# Antibody changes against an Actinomadura SCP2 domain-containing protein

Target, the SCP2 domain-containing protein: MSAAVSDAHHLTGDLLDRAIVLLEADPQRDRWRSARIGLSETPGPDLLLVVDRGTVRRAGDGQDGADLKQIRIVGTADEWKPILAGLHGGLHRAWRYHLLRFEGDSVALLDLWKTIWRLGDALADAYRRN

Starting Fv, with heavy (HC) and light (LC) chains each numbered sequentially: VH: QVQLQESGPGLVAPSQSLSITCTVSGFSLTDYGVNWVRQPPGKGLEWLGMILHKGTTYYNSALKSRLSISKDNSKSQVFLKMNSLHTDDTARYYCARDFKYGGFYWGQGTTVTVSS VL: DIVLTQSPASLSASVGETVTITCRASGNIIEILAWYQQKQGKSPQLLVYYADSLADGVPSRFSGSGSGTQYSLKINSLQPDDFGSYYCQHEFDTPLTFGGGTKLEIK

A model of the two together, with the target as the first chain:
């Protein structure tokens, strides 16, 4: 009989919904670039976020925000957990030190860094409050 | 509370080697990277290098042939070694932890004078 | 290596004035820029991260701004406790270089 196994995803829809509440409350949200951001904890389906001219929401379907610049941030559960826990210095360090994979057009990635920073902060804040 | 405390030799002769120990508390070295920065008297800050939580090291390219950074996670210690010292290496040496969103959280610093 | 050029190198101002210090990067650092205050004989202390986010406990009279290659730190209503040296630093790529510093002296 094996020991208890934990395969629970750390990057959940509930977490993203709580992060969206934090992002919508941020008085600087109108400064964020519009984007469609995929968050992937492999194996499993992506969570999709749309930031559009200061509004933030989960994507309704695969076409929601399809005209926006797009980035996908990919990791396993073991890679995401420390980032969500606020370790290793957030998403910019995850990118710089290759702790997560950032997929998308390189020009779009440079344009979207402010949006990505704030998303990383909000995810970590939401994760810590549990 | 997060603390970083540097301990070094104070005075070292030219051509010799420098060893400084950074002892940390209030966090785990398996969770955070640590940077080394120096400041010559009356001058600005110079980044020397870092060691990541997982042990990977990065160095200032101008100094990398003389620098070595290592750590002992179980002792909560990070080590800076610098060979072939010059009088220009006289400085206050800091260790600093990565702050969770960006920037550094600094130790007190220790002064090293390189003089014959 | 990314070079950060701070200006001015030194600045004198009176209590109550507003001052602005600039930091110009030799390449786009995508707002991965911090500002530190260092008082005489003390360690640097973080003021701003991500170009415009205040660290916990930093008074709101401090503010950071900028993007791309040009960044600023503004101190409104200067207080006696604000004199010292100020440094910018990027964390875009290694080496994680600092600007040359700005010494702020109270008249």
């Amino acid at each position: 009989m094996s020991a208890a196994v934990s395969d629970a995803h750390h990057l959940t829809g509930d977490l993203l919904d709580r992060a969206i509440v934090l992002l919508e409350a941020d008085p600087q949200r109108d400064r964020w670039r519009s984007a469609r951001i995929g968050l992937s904890e492999t194996p499993g389906p992506d969570l999709l976020l749309v930031v559009d001219r200061g509004t933030v929401r989960r994507a309704g379907d695969g076409q929601d925000g399809a005209d926006l610049k797009q980035i996908r941030i990919v990791g396993t559960a073991d890679e995401w957990k420390p980032i969500l826990a606020g370790l290793h210095g957030g998403l910019h360090r995850a990118w710089r030190y290759h702790l997560l994979r950032f997929e998308g057009d390189s020009v779009a990635l440079l344009d979207l860094w402010k949006t990505i920073w704030r998303l990383g902060d909000a995810l970590a804040d939401a994760y810590r409050r549990n | 509370q997060v603390q970083l405390q540097e301990s070094g030799p104070g005075l070292v002769a030219p051509s010799q080697s420098l060893s400084i120990t950074c002892t940390v508390s209030g966090f785990s070295l398996t969770d955070y990277g640590v940077n080394w920065v120096r400041q010559p008297p009356g001058k600005g800050l110079e980044w020397l290098g870092m060691i990541l939580h997982k042990g990977t090291t990065y160095y200032n390219s101008a100094l990398k042939s003389r620098l070595s950074i290592s750590k002992d996670n179980s002792k909560s210690q990070v080590f800076l070694k610098m060979n072939s010292l010059h009088t220009d290496d006289t400085a206050r040496y800091y260790c600093a932890r990565d702050f969770k969103y960006g920037g550094f959280y600094w130790g007190q610093g220790t002064t090293v004078t390189v003089s014959s | 290596d990314i070079v950060l050029t701070q200006s001015p190198a030194s600045l004198s101002a009176s209590v109550g004035e507003t001052v602005t210090i600039t930091c110009r990067a030799s390449g786009n650092i995508i707002e991965i820029l911090a500002w530190y205050q260092q008082k005489q004989g003390k360690s640097p202390q973080l003021l701003v991260y991500y170009a415009d986010s205040l660290a916990d406990g930093v008074p709101s009279r401090f503010s950071g701004s900028g993007s791309g290659t040009q960044y600023s730190l503004k101190i409104n209503s200067l207080q006696p406790d604000d004199f010292g040296s100020y440094y910018c630093q990027h964390e875009f790529d290694t080496p994680l270089t600092f600007g040359g510093g700005t010494k702020l002296e109270i008249k």

All structures and outcomes here are computed predictions, not laboratory measurements.

## HC D98L/LC F92L

Is there reason to worry that HC D98L/LC F92L harms predicted binding? Yes, binding is predicted to worsen greatly. HC D98 in CDR-H3 forms a salt bridge with target R93, and LC F92 in CDR-L3 packs against target W95. The new design cannot be placed reliably on the target. Losing the charge, the aromatic ring or both could be responsible. The starting design remains the parent sequence, the best so far.

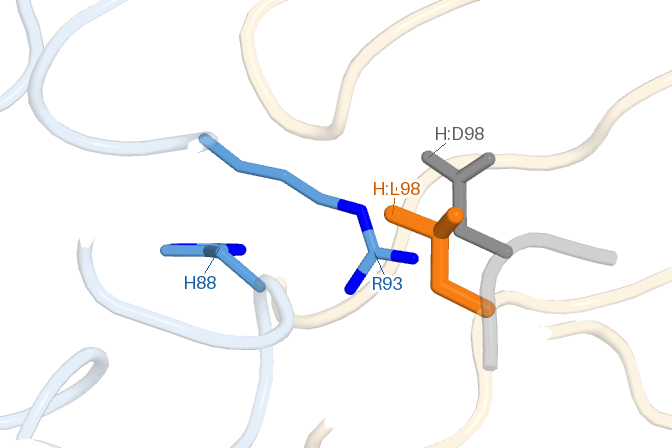
HC D98L near target H88 and R93, with the old side chain gray, the new one orange and target residues blue. Throughout, dashed lines are the polar contacts of just the one model drawn; the text goes by what most predictions agree on, which may be fewer bonds.

## HC G33F

Should HC G33F be considered a predicted gain-of-binding change? Yes, it is predicted to gain binding. The CDR-H1 glycine makes no lasting contact, whereas phenylalanine packs against target H88, R93 and Y97. Filling that space with a ring probably outweighs losing the hydrogen bond from HC H53 to target H88 and the packing of HC D98 against target R93. This design becomes the parent sequence.

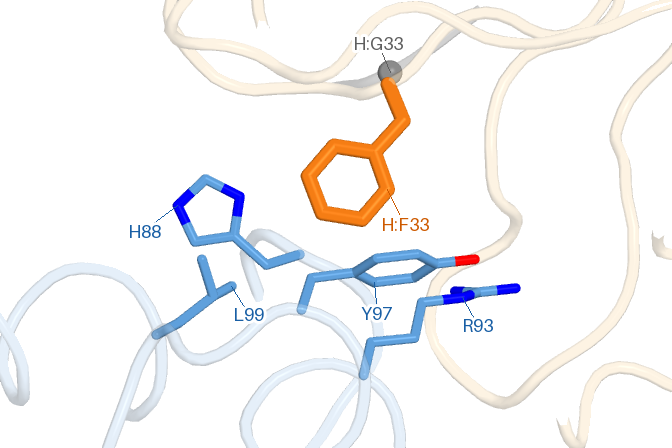
HC G33F with target H88, R93, Y97 and L99.

## HC D98E/LC I30F

Would HC D98E/LC I30F raise or lower the predicted affinity? Neither; it comes out about the same. HC E98 packs against target R93 in place of the aspartate's salt bridge, and LC F30 in CDR-L1 meets target L110 and W113 just as isoleucine does. Elsewhere, HC Y101 reaches target G90, while LC S53 loses its hydrogen bond to target R118. The changes may each be neutral or may cancel. Neither is kept.

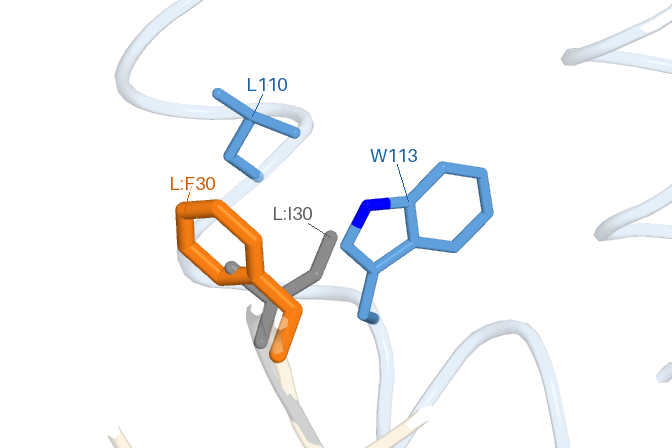
LC I30F with target L110 and W113.

## HC D98E/LC I32L

Is HC D98E/LC I32L predicted to bind more tightly or more loosely than the parent sequence? More tightly, as modelled. HC E98 again trades the salt bridge for packing on target R93. LC L32 in CDR-L1 keeps isoleucine's contacts with target H92 and W117 but gives up W113. Leucine's different branching may fit these rings better, though the contacts do not explain the gain and neither change is tested alone. Both enter the parent sequence.

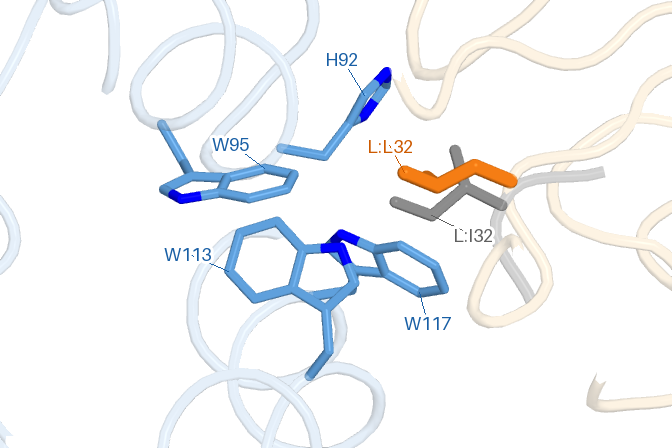
LC I32L with target H92, W95, W113 and W117.

## HC D31V

Is HC D31V predicted to bind less well than the parent sequence? Yes, weaker binding is predicted. At this CDR-H1 position, aspartate and valine both pack against target L87 and form a backbone hydrogen bond with target H88, so the local contacts offer no explanation. HC K100 gains contact with target G86, while HC H53 loses target L99. The aspartate stays.

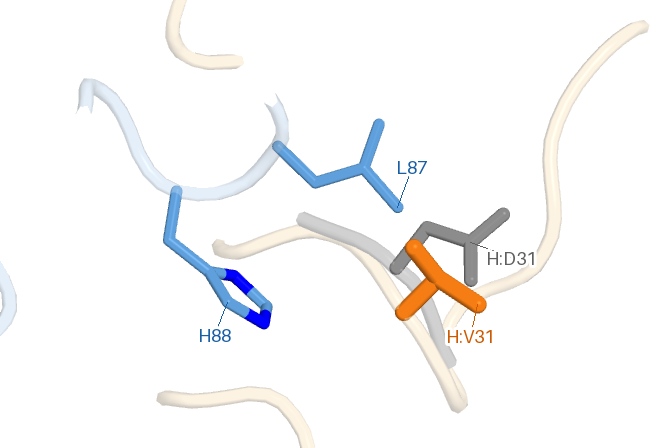
HC D31V with target L87 and H88.

## HC K100M/Y101R

Is the antibody expected to bind better with HC K100M/Y101R? Yes, better binding is predicted. In CDR-H3, HC K100 only grazes target G89 and R93, and HC Y101 hydrogen-bonds to target R128. HC M100 instead packs against target G86 and R128 and forms a backbone-to-backbone hydrogen bond with G90. HC R101 makes salt bridges with target D121 and D125, plus a backbone hydrogen bond with H92.

The pair plausibly moves positive charge away from the target's arginines and toward its aspartates. Both changes join the parent sequence.

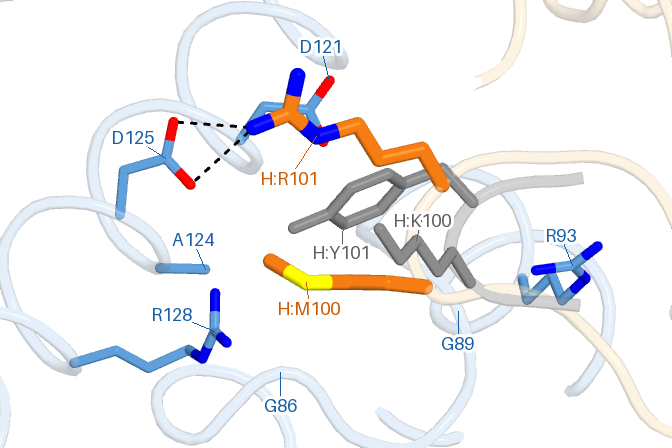
HC K100M/Y101R with target G86, G89, R93, D121, A124, D125 and R128.

## LC I30F/F92W

Should one worry about predicted binding with LC I30F/F92W? Yes, it is predicted to be far worse. LC F30 keeps target L110 and W113 but loses isoleucine's contact with W95. LC W92 retains phenylalanine's contacts with target W95 and R96 and also reaches L110 and W113.

Two enlarged side chains on one patch may crowd it and shift the antibody. Although LC Y50 gains a hydrogen bond to target D121, HC M100, R101 and G103 lose their backbone hydrogen bonds with target G90, H92 and R93, respectively. The parent sequence stands.

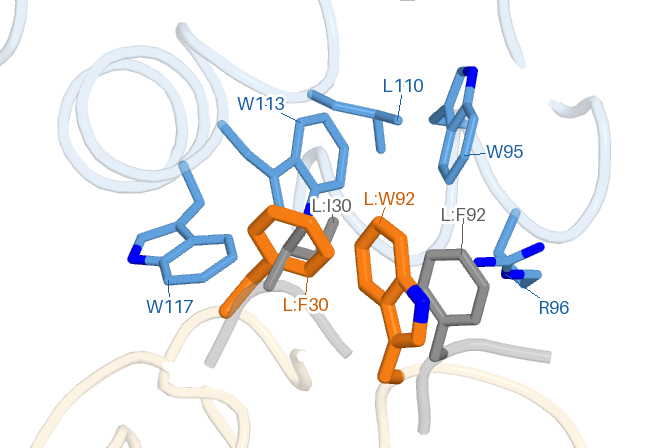
LC I30F/F92W with target W95, R96, L110, W113 and W117.

## HC R101N/LC L32I

Does HC R101N/LC L32I count as a gain in computed binding? No, it is predicted to lose binding. Short, neutral HC N101 only brushes target H92 and D121, giving up arginine's salt bridges. LC I32 keeps target H92 but loses leucine's contact with W117. Either loss could matter, and a restored hydrogen bond from LC S53 to target R118 apparently does not compensate. Neither change is kept.

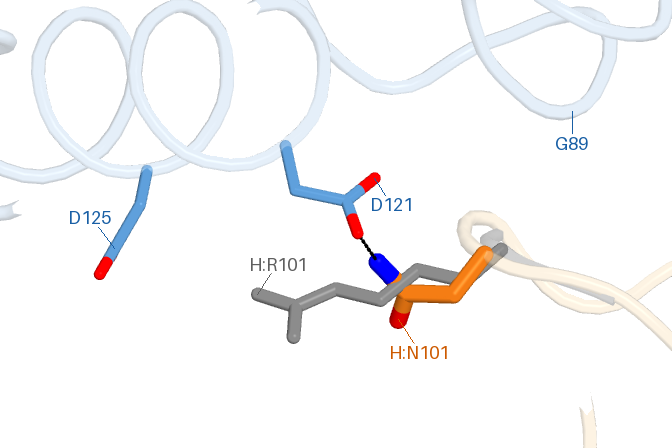
HC R101N with target G89, D121 and D125.

## LC E91D

Would LC E91D leave the predicted affinity worse or better? Worse, the model predicts. The CDR-L3 glutamate forms a salt bridge with target R93. Aspartate keeps it and adds a salt bridge with target R96 and hydrogen bonds with H92 and R96.

However, HC R101 and G103 lose their backbone hydrogen bonds with the target, and HC R101 approaches the like-charged target R128. The shorter acid may gain its local contacts at the expense of CDR-H3's fit. The glutamate stays.

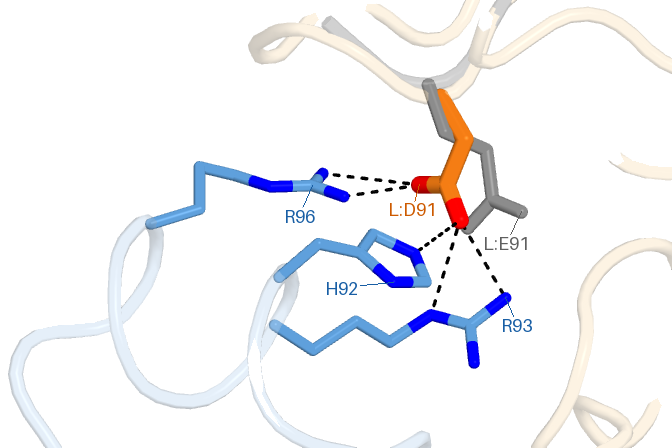
LC E91D with target H92, R93 and R96.

## HC R101F/LC Y50R

Compared with the parent sequence, is modelled binding tighter or looser with HC R101F/LC Y50R? It is predicted to be looser. HC F101 loses arginine's salt bridges and makes only glancing contact with target D121. LC R50 in CDR-L2 forms its own salt bridge with target D121 and keeps W117, but loses tyrosine's packing on H92. Backbone hydrogen bonds in CDR-H3 also rearrange. Supplying the positive charge from LC seems a poor substitute, and neither change is adopted.

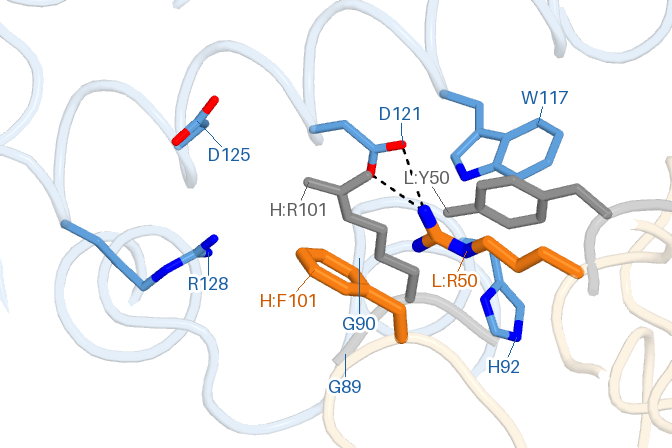
HC R101F/LC Y50R with target G89, G90, H92, W117, D121, D125 and R128.

## HC G102E/LC D93S

Would HC G102E/LC D93S be expected to bind less well? Yes, weaker binding is expected. HC G102 in CDR-H3 lies lightly against target H92 and R93, while glutamate there finds no stable partner. In CDR-L3, LC D93 packs against target R96 and forms a salt bridge, which serine reduces to a faint touch. The lost charge pair is a plausible cause, though glycine's flexibility may matter too. The parent sequence is retained.

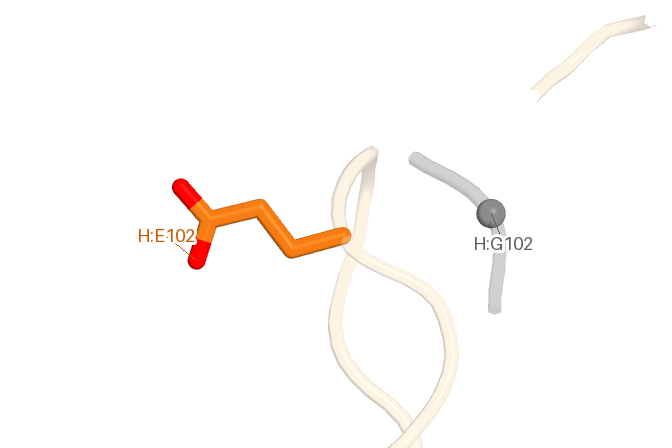
HC G102E, with the old binder overlaid on the new pose and no target residue near enough to draw.

## LC F92W

Is the antibody predicted to bind better with LC F92W alone? No, binding is predicted to be worse. Tryptophan keeps the contacts with target W95 and R96 and adds L110. However, LC I30 loses target W95, and HC R101 loses its backbone hydrogen bond with target H92. The larger ring appears disruptive by itself, and the steeper drop with LC I30F/F92W suggests that LC F30 compounds the problem. LC F92 stays.

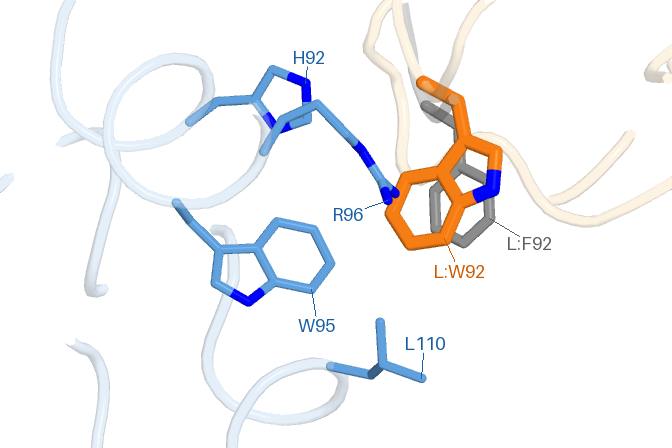
LC F92W with target H92, W95, R96 and L110.

## LC I30D/Y50D

Is LC I30D/Y50D a cause for concern about predicted binding? Yes, a large loss is predicted. LC D30 keeps only target W113, losing W95 and L110, and LC D50 keeps target W117 but loses H92. Small, charged aspartates probably cover these largely nonpolar surfaces poorly. The effect extends to HC, where F33 and F99 lose their contacts with target R93. Neither change is kept.

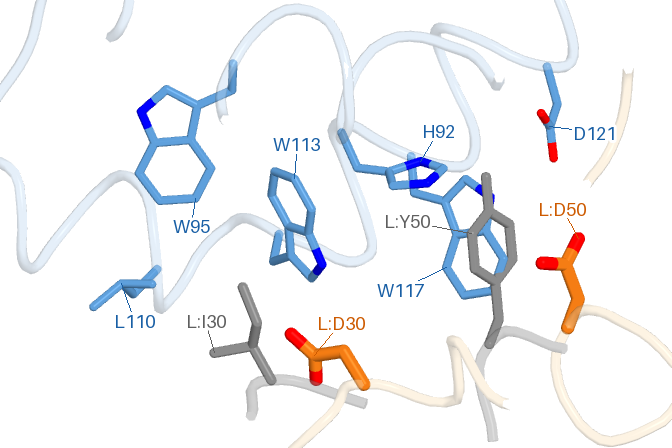
LC I30D/Y50D with target H92, W95, L110, W113, W117 and D121.

## HC R101K

Should HC R101K be considered a predicted gain-of-binding change? No, the prediction is a loss. Lysine still packs against target D121 and forms a salt bridge with D125, but lacks arginine's salt bridge with D121 and backbone hydrogen bond with H92. Positive charge alone seems insufficient: arginine's broad guanidinium group can probably span both aspartates where lysine's amine cannot. HC R101 stays.

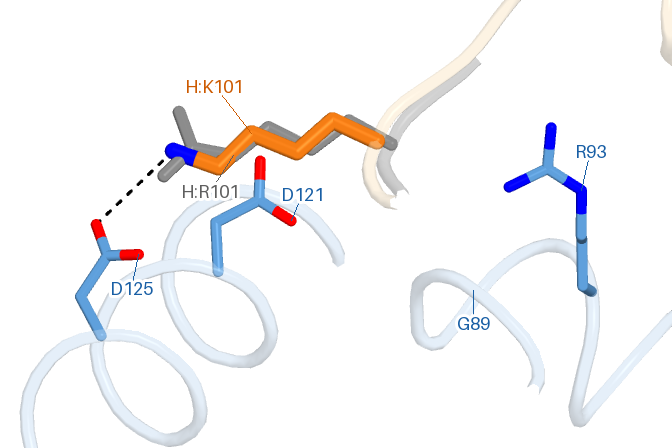
HC R101K with target G89, R93, D121 and D125.

## What this target favors

The best design carries HC G33F/D98E/K100M/Y101R and LC I32L. It has a confidently modelled interface and is predicted to bind far better than the starting design.

Its sequence: VH: QVQLQESGPGLVAPSQSLSITCTVSGFSLTDYFVNWVRQPPGKGLEWLGMILHKGTTYYNSALKSRLSISKDNSKSQVFLKMNSLHTDDTARYYCAREFMRGGFYWGQGTTVTVSS VL: DIVLTQSPASLSASVGETVTITCRASGNIIELLAWYQQKQGKSPQLLVYYADSLADGVPSRFSGSGSGTQYSLKINSLQPDDFGSYYCQHEFDTPLTFGGGTKLEIK

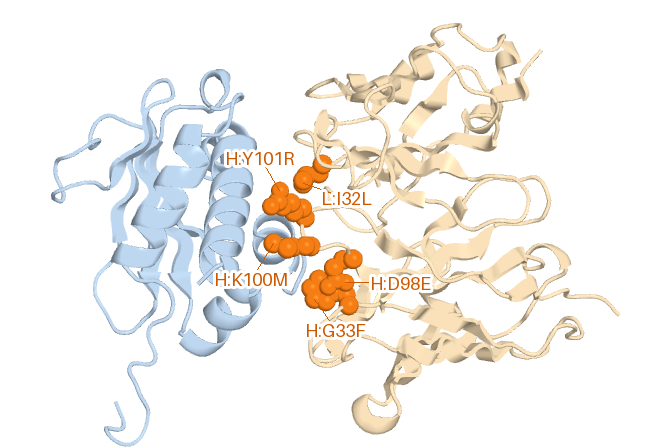
The final complex, with the target pale blue, the antibody pale orange and side chains that differ from the start as orange spheres.

The predictions favor an aromatic ring at HC 33, against target H88, R93 and Y97. They favor arginine at HC 101, reaching target D121 and D125, beside an uncharged methionine at HC 100. Acidic residues at HC 98, LC 91 and LC 93 face target R93 and R96, with glutamate preferred at LC 91. Aspartate is preferred to valine at HC 31, for unclear reasons.

On the target's helical, tryptophan-rich surface, the predictions favor closely fitted hydrophobic and aromatic side chains: LC I30 and F92 around target W95, and LC L32 and Y50 against target H92 and W117. The evidence for several of these positions comes only from paired changes.

The models argue against enlarging LC 92 to tryptophan, placing aspartates at LC 30 and 50, or replacing HC R101, even with lysine. New local contacts tend not to pay when CDR-H3 loses its backbone hydrogen bonds with target G90, H92 or R93.